# Reading a Helical Interface, Swap by Swap

Target, a DUF465 domain-containing protein from unclassified Bosea: MMARPIPPAPSDTAPLMALLARHDLAKLNAERARLIAVIETVKPRRSTILETRLKQLTRKAVELQAAIARAER

Starting binder, a 76-residue minibinder: MSELAKEIIEKIKDLGELSKEFGELVKELVARRARESGSSPEELKRFARRNAKEPLKALIERGKDILKDIEELKKQ

The binder meets one helical stretch of the target. The target's Pro15, Leu16, Met17, Leu19 and Leu20 supply a greasy surface, while its Asp12, His23, Asp24, Lys27 and Arg34 add polar and charged groups around it. Helix 1 of the starting binder set Leu18, Glu21, Phe22, Leu25, Val26 and Leu29 against the greasy part, with Asp14 near the target's His23 and Lys27. Helix 2 added Phe47 and Asn51 at the target's Asp12, Pro55 at Thr13, Leu16 and Met17, and Arg62 at Leu20, His23 and Asp24.

All structures and outcomes here are computer predictions of interface quality; no experiment stands behind them. Each step changed the reference, meaning the best design so far. Try guessing each result before reading on.

## Step 1: p.Arg50Glu + p.Ala58Gln

Both positions lie on helix 2. In the reference, Arg50 only grazed the target's Thr13, and Ala58 made a similarly slight contact with the target's Leu20.

Predicted affinity was essentially unchanged, so the reference stayed as it was. Glu50 still just brushed Thr13, while Gln58 reached both Met17 and Leu20 of the target. The longer side chain probably explains the wider reach, though that brought no computed gain in this pairing.

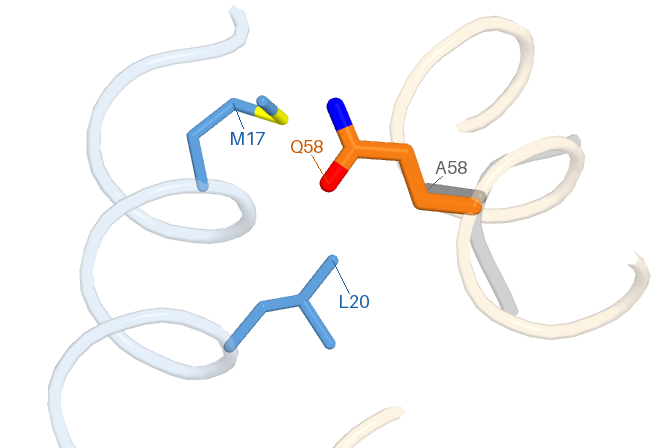
Close-up of p.Ala58Gln with the target's Met17 and Leu20; the old side chain is gray, the new one orange and the target's residues blue. The close-ups each come from a single predicted structure, whose polar contacts are dashed; the text follows the consensus of the predictions, so the two can differ.

## Step 2: p.Asn51Lys + p.Arg62Tyr

Asn51 touched the target's Asp12. Further along helix 2, Arg62 lay against the target's Leu20, hydrogen-bonded to His23 and formed a salt bridge with Asp24.

The pair was computed to be strongly unfavorable, and the reference was kept. The model gave no placement of this variant that could be trusted, so its new contacts cannot be read. One likely factor is that tyrosine lacks the positive charge that paired with Asp24. Lysine near Asp12 looks reasonable on charge alone, so the contacts don't explain what part it played.

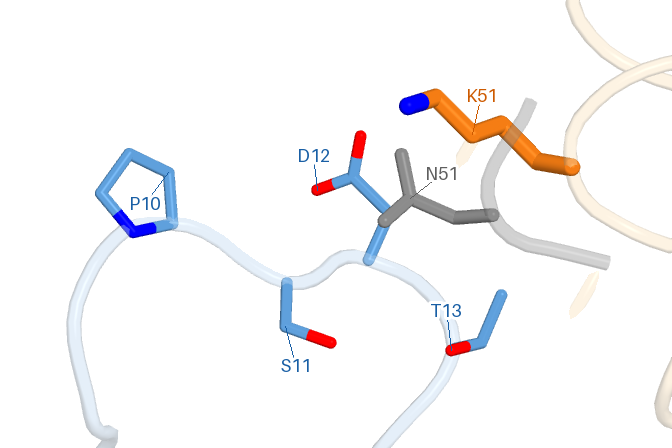
Close-up of p.Asn51Lys with the target's Pro10, Ser11, Asp12 and Thr13.

## Step 3: p.Leu18Ile + p.Val26Phe

These swaps fell on helix 1. Leu18 touched the target's Leu19, Leu20 and His23, and Val26 touched its Leu16.

Predicted affinity decreased greatly, leaving the reference in place. The binding arrangement became too uncertain to interpret. Phenylalanine is much bulkier than valine and may have crowded the interface, but the two swaps were not separated, and isoleucine's share is unknown.

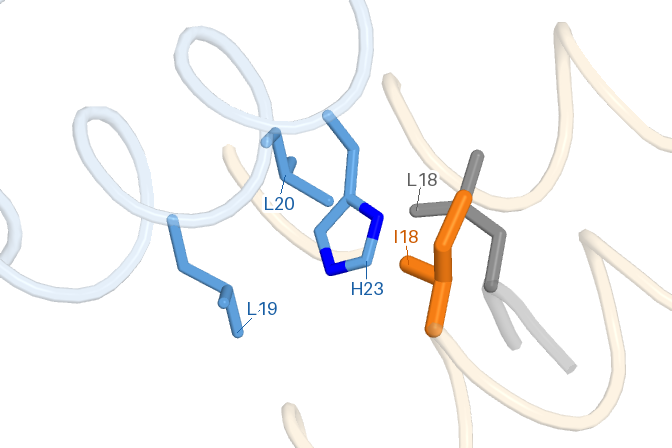
Close-up of p.Leu18Ile with the target's Leu19, Leu20 and His23.

## Step 4: p.Leu18Lys + p.Arg32Tyr

Leu18 was again the contact residue, against the target's Leu19, Leu20 and His23. Arg32, later on helix 1, had no lasting contact with the target.

This combination was computed to be highly unfavorable, and neither swap was carried forward. No dependable interface was modelled. Lysine would put a positive charge beside two target leucines, a plausible reason for the drop, although Tyr32 came along with it.

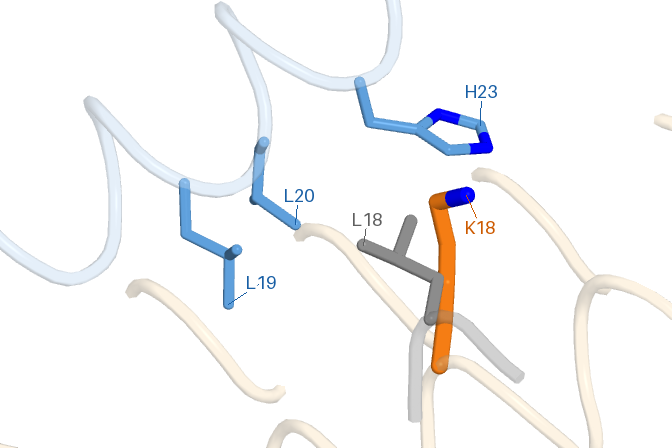
Close-up of p.Leu18Lys, the variant laid onto the earlier design's pose, with the target's Leu19, Leu20 and His23.

## Step 5: p.Phe22His + p.Arg32Lys

Phe22 sits one helical turn after Leu18 and touched the target's Leu16. Arg32 still made no lasting contact, and its replacement kept the positive charge.

A large fall in predicted affinity followed, so the reference did not change. The variant's position on the target could not be assigned with confidence. Histidine is smaller and more polar than phenylalanine, which probably suits a greasy neighbor like Leu16 less well.

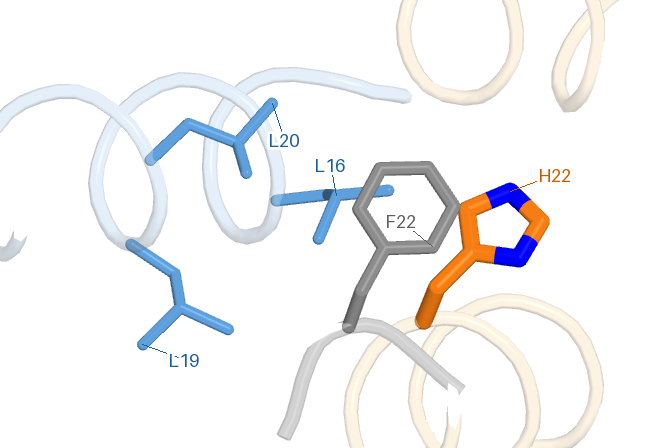
Close-up of p.Phe22His with the target's Leu16, Leu19 and Leu20.

## Step 6: p.Asp14Ser + p.Arg32Glu

Asp14, near the start of the helix 1 contact surface, touched and hydrogen-bonded to the target's His23 and formed a salt bridge with its Lys27. Arg32 had no lasting target contact.

Predicted affinity stayed about level, and the reference was retained. Ser14 hydrogen-bonded to His23 through both its backbone and its side chain, while Glu32 remained clear of the target. The salt bridge to Lys27 was gone; the bonds to His23 may have made up for it.

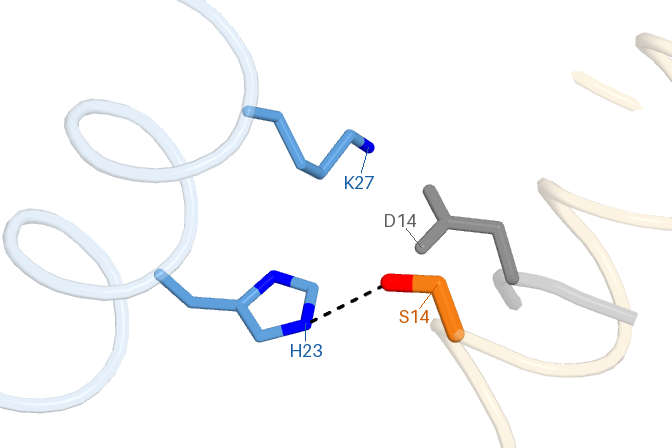
Close-up of p.Asp14Ser with the target's His23 and Lys27.

## Step 7: p.Phe22Gln + p.Leu25Phe

Both residues belong to the greasy face of helix 1. Phe22 touched the target's Leu16, and Leu25 touched Pro15, Leu16 and Leu19.

The double swap was computed to be very unfavorable, and the reference stood. The prediction offered no reliable view of the altered interface. Glutamine brings a polar group to a position that faced a leucine, which may have cost binding; the larger Phe25 could also have contributed.

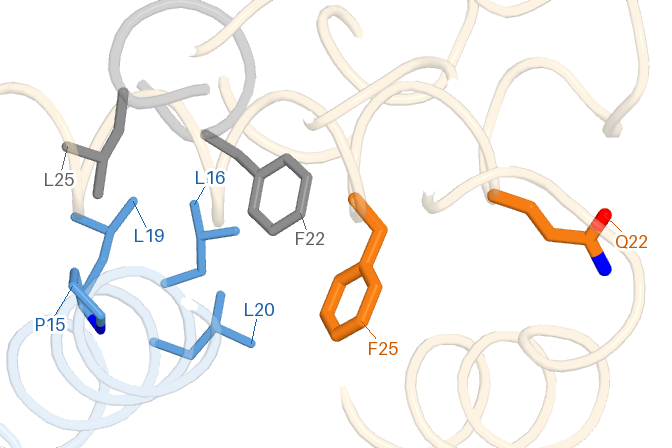
Close-up of p.Leu25Phe and p.Phe22Gln, the variant laid onto the earlier design's pose, with the target's Pro15, Leu16, Leu19 and Leu20.

## Step 8: p.Leu18Tyr + p.Leu29Glu

Leu18 contacted the target's Leu19, Leu20 and His23. Leu29, toward the far end of helix 1, contacted Pro15 and Leu16.

Predicted affinity dropped by a large margin, and both leucines stayed in the reference. Where the new side chains would sit remained unclear. Glutamate places a negative charge against nonpolar target residues, a likely penalty, but Tyr18 could have added its own.

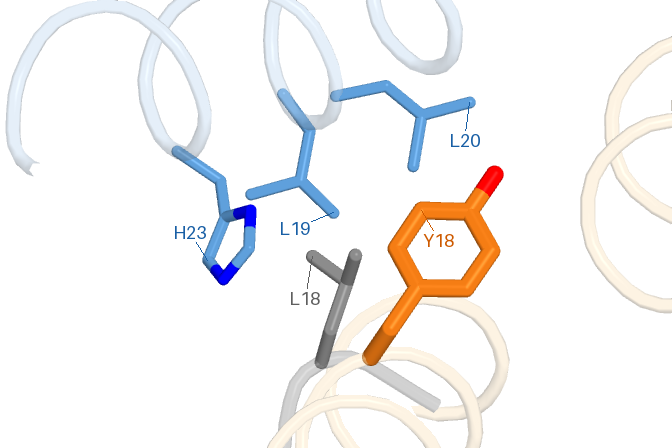
Close-up of p.Leu18Tyr, the variant laid onto the earlier design's pose, with the target's Leu19, Leu20 and His23.

## Step 9: p.Leu15Phe + p.Ala58Gln

Leu15, on helix 1, had no lasting contact with the target. Ala58, on helix 2, made only a slight one with Leu20.

Predicted affinity increased, and both swaps entered the reference. Gln58 now touched the target's Met17, whereas Phe15 still made no lasting target contact. The longer Gln58 may have helped by reaching Met17, but the same swap brought no gain in step 1, and the contacts don't show what Phe15 contributed.

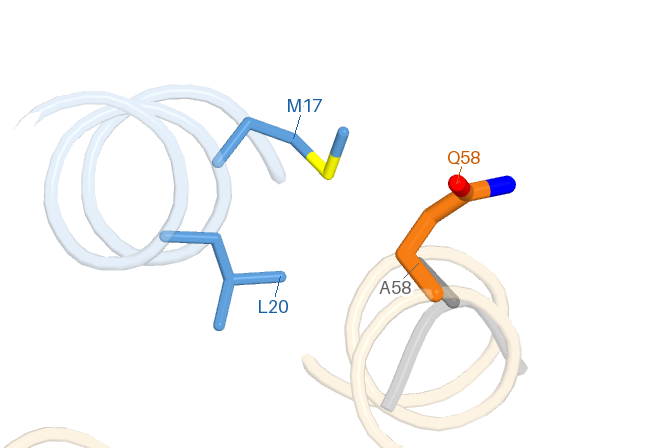
Close-up of p.Ala58Gln with the target's Met17 and Leu20.

## Step 10: p.Phe22Lys + p.Leu25Ala

In the updated reference, Phe22 touched both Leu16 and Leu19 of the target. Leu25 kept its contacts with Pro15, Leu16 and Leu19.

The result was computed to be severely unfavorable, so Phe22 and Leu25 remained. No trustworthy set of new contacts emerged. Lysine adds charge and alanine removes greasy bulk, and either change could plausibly weaken this nonpolar patch.

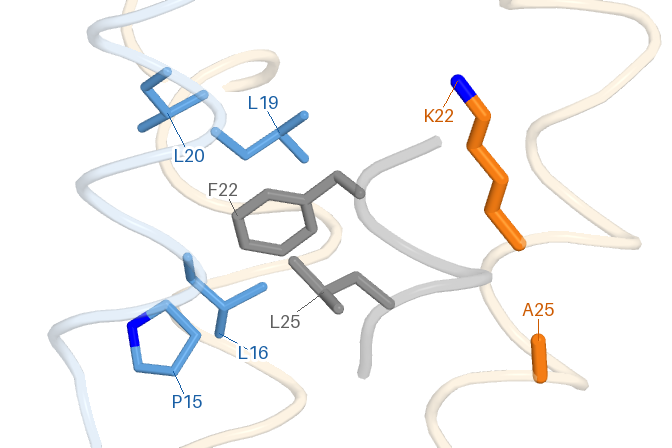
Close-up of p.Leu25Ala and p.Phe22Lys, the variant laid onto the earlier design's pose, with the target's Pro15, Leu16, Leu19 and Leu20.

## Step 11: p.Asp14Thr + p.Arg62Ser

Asp14 touched and hydrogen-bonded to the target's His23. Arg62 touched Leu20 and held a salt bridge with Asp24.

Predicted affinity decreased, a plain loss rather than a large one, and the reference was unchanged. Thr14 made only a faint contact with His23, Ser62 had no lasting one with the target, and the binder's Leu29 lost its contact with Pro15. Serine is short and uncharged, so the missing salt bridge to Asp24 is a reasonable partial explanation.

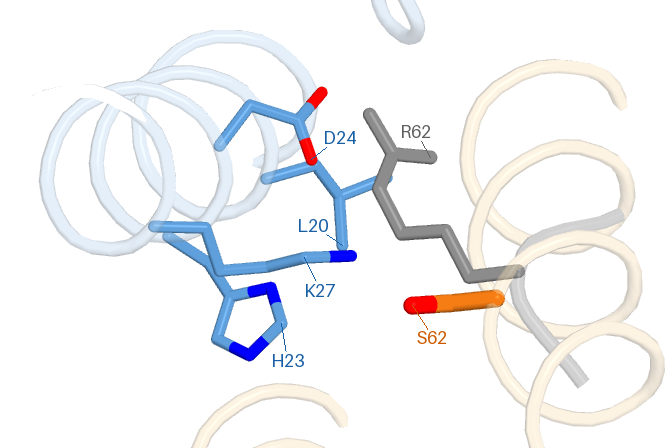
Close-up of p.Arg62Ser with the target's Leu20, His23, Asp24 and Lys27.

## Step 12: p.Leu18Met + p.Pro55Arg

Leu18 touched the target's Leu20 and His23. Pro55, on helix 2, touched Thr13, Leu16 and Met17.

The pair was computed to be strongly unfavorable and was left out of the reference. The modelled interface was too uncertain to describe. Arginine puts a large charged group where a compact proline met mostly nonpolar residues, which may have hurt. Met18 is still greasy, so its effect is harder to judge.

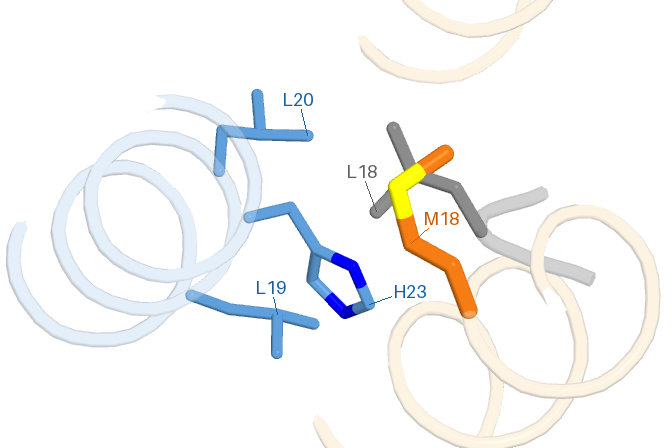
Close-up of p.Leu18Met with the target's Leu19, Leu20 and His23.

## Step 13: p.Leu25Phe + p.Arg62Leu

Leu25 contacted the target's Pro15, Leu16 and Leu19. Across on helix 2, Arg62 contacted Leu20 and made its salt bridge with Asp24.

Predicted affinity fell steeply, and the reference held. The model could not settle the variant's position on the target. Leu62 might still suit Leu20, but it cannot pair with the charge on Asp24; extra bulk at position 25 is another possible cause.

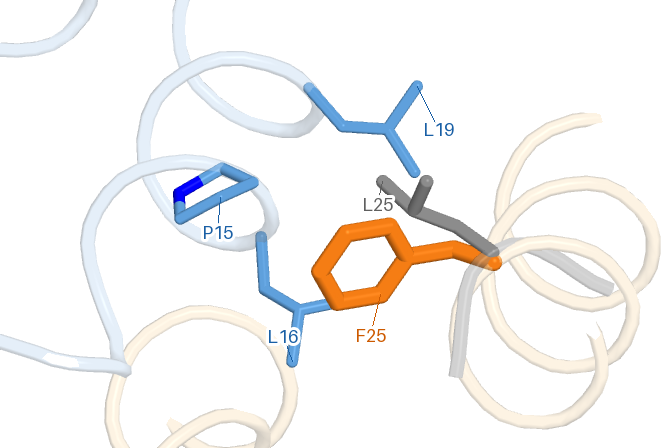
Close-up of p.Leu25Phe, the variant laid onto the earlier design's pose, with the target's Pro15, Leu16 and Leu19.

## Step 14: p.Leu18Tyr + p.Leu25His

Here two helix 1 leucines changed together. Leu18 touched the target's Leu20 and His23, and Leu25 touched Pro15, Leu16 and Leu19.

This was computed to be another strongly unfavorable change, and neither swap was kept. The new contacts could not be resolved. Both replacements are more polar than leucine, which probably fits the target's greasy surface poorly, though their separate costs are unknown.

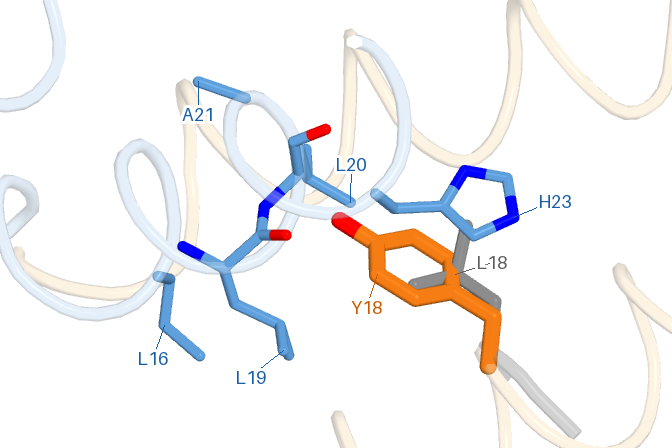
Close-up of p.Leu18Tyr, the variant laid onto the earlier design's pose, with the target's Leu16, Leu19, Leu20, Ala21 and His23.

## Step 15: p.Asp14Ser + p.Phe22Ile

Asp14 touched and hydrogen-bonded to the target's His23, while Phe22 touched Leu16 and Leu19.

Predicted affinity decreased sharply, so the reference kept both original residues. No placement of the variant was secure enough to interpret. Isoleucine is greasy but smaller than phenylalanine and not aromatic, which may leave the leucines less well covered. Ser14 had been tolerated in step 6, alongside a different swap and in an earlier reference, so suspicion leans toward Ile22 without settling on it.

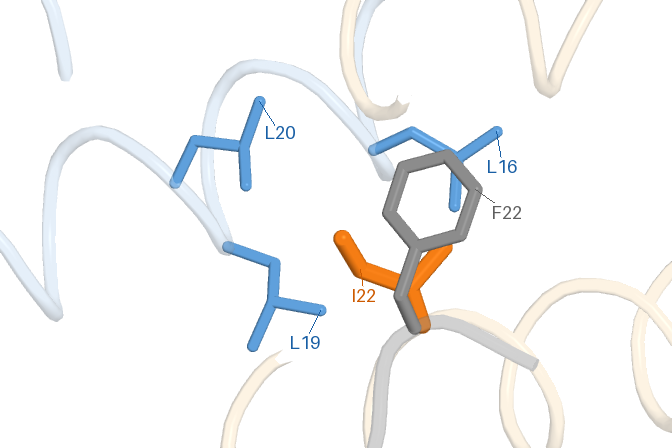
Close-up of p.Phe22Ile, the variant laid onto the earlier design's pose, with the target's Leu16, Leu19 and Leu20.

## Step 16: p.Glu21Asp + p.Asn51Thr

Glu21, on helix 1, touched the target's Leu19. Asn51, on helix 2, touched Asp12.

The pair was computed to be favorable, and both swaps joined the reference. Asp21 kept the Leu19 contact, Thr51 touched Thr13 as well as Asp12, and the binder's Arg50 gained contact with the target's Pro8. Threonine is compact and carries both a methyl and a hydroxyl group, which may suit this mixed spot, but the gain cannot be assigned to either swap.

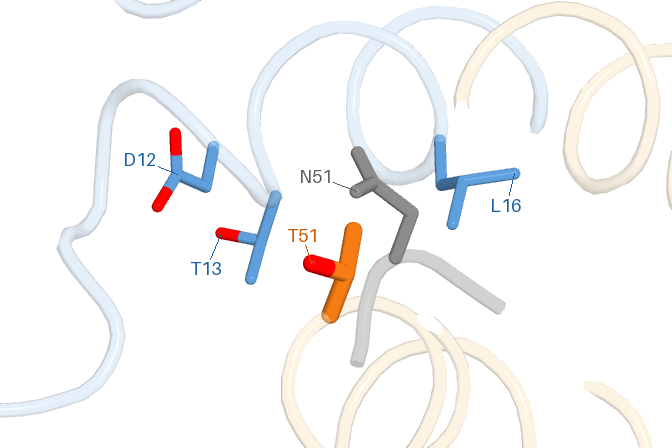
Close-up of p.Asn51Thr with the target's Asp12, Thr13 and Leu16.

## Step 17: p.Leu25Phe + p.Arg62Trp

Leu25 met the target's Pro15, Leu16 and Leu19. In this reference, Arg62 touched Leu20, hydrogen-bonded to His23 and formed a salt bridge with Asp24.

A large loss of predicted affinity resulted, and the reference remained in force. The predicted complex was not reliable enough to show what replaced the old contacts. Tryptophan is large but uncharged, so it cannot replace arginine's salt bridge; Phe25 again clouds the cause.

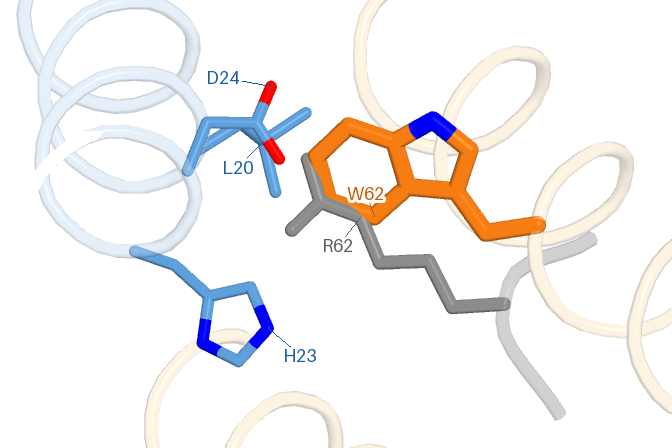
Close-up of p.Arg62Trp with the target's Leu20, His23 and Asp24.

## Step 18: p.Glu7Ile + p.Lys11Asp

Both residues lie early in helix 1, and neither had a lasting contact with the target.

Predicted affinity increased, and the two swaps were carried forward. Ile7 now touched the target's Arg34, and Asp11 formed a salt bridge with Lys27. Elsewhere, Asp14 lost its contact and hydrogen bond with His23, and Arg62 lost its contact with Leu20. Opposite charges at Asp11 and Lys27 offer a simple reason for part of the gain, which was apparently enough to outweigh the losses.

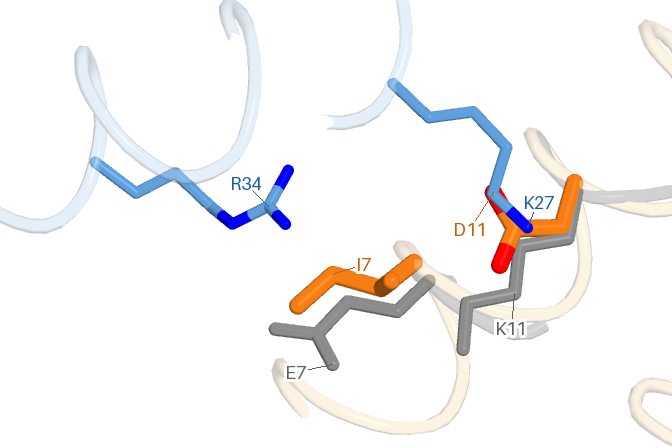
Close-up of p.Glu7Ile and p.Lys11Asp, the old binder laid onto the new pose, with the target's Lys27 and Arg34.

## Step 19: p.Phe47Trp + p.Arg62Lys

Phe47 touched the target's Asp12 from helix 2, and Arg62 held its salt bridge with Asp24.

Predicted affinity was nearly the same, so the reference was not replaced. Trp47 touched Asp12 and hydrogen-bonded to it. Lys62 touched Leu20 and preserved the salt bridge with Asp24, as its positive charge would allow. The side chain of the binder's Arg50 also gained a hydrogen bond to the backbone of the target's Ile6, but the binder's Arg33 lost a salt bridge with Asp12. These gains and losses may roughly have cancelled.

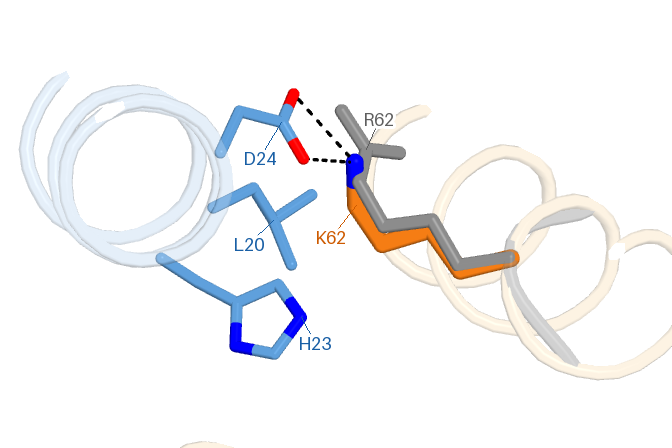
Close-up of p.Arg62Lys, the old binder laid onto the new pose, with the target's Leu20, His23 and Asp24.

## The design that came out on top

The best design was the reference set in step 18. It combined p.Glu7Ile + p.Lys11Asp + p.Leu15Phe + p.Glu21Asp + p.Asn51Thr + p.Ala58Gln, and its predicted affinity was much higher than that of the starting binder.

Final binder: MSELAKIIIEDIKDFGELSKDFGELVKELVARRARESGSSPEELKRFARRTAKEPLKQLIERGKDILKDIEELKKQ

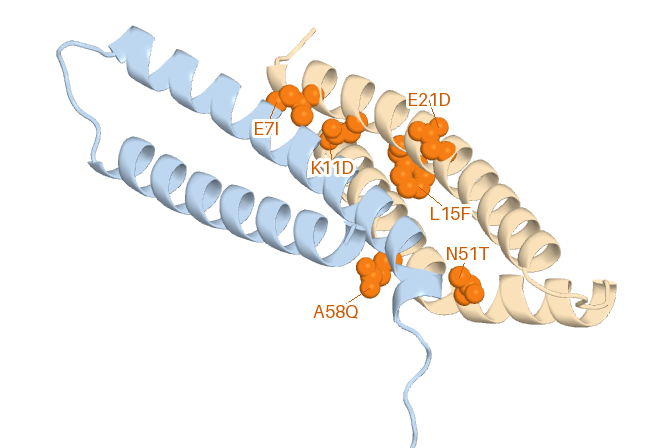
The whole final complex, with the target in pale blue, the binder in pale orange, and the side chains that differ from the start as orange spheres.

## What this target wants from a binder

The predictions favor a greasy core on helix 1, built from Leu18, Phe22 and Leu25 against the target's Pro15, Leu16, Leu19 and Leu20. Every design that altered one of these three fell sharply. At position 18, isoleucine, methionine, tyrosine and lysine all appeared in such designs; at 22, histidine, glutamine, lysine and isoleucine; at 25, phenylalanine, alanine and histidine. Each swap had a partner, so the individual costs are uncertain, but the pattern advises keeping these residues. Val26, Leu29 and Pro55 also touch the greasy surface. Each was tested only once, alongside a change at Leu18, so the case for keeping them is weaker.

Around that core, matched charge is favored. Position 62 suits a positive side chain facing the target's Asp24: lysine held level, whereas tyrosine, serine, leucine and tryptophan all appeared in designs that lost ground. Asp11 opposite Lys27 belonged to a favorable pair, as did Ile7 beside Arg34. Position 14 looks more flexible, since serine was tolerated once and the best design no longer relies on Asp14 touching His23.

On helix 2, an aromatic residue at 47, threonine at 51 and glutamine at 58 fit the best predictions, though none was tested alone. Phe15 came with a gain that its contacts don't explain. The main things to avoid are charged or polar groups within the greasy core, changes in size there even when the replacement is greasy, and the loss of positive charge at position 62.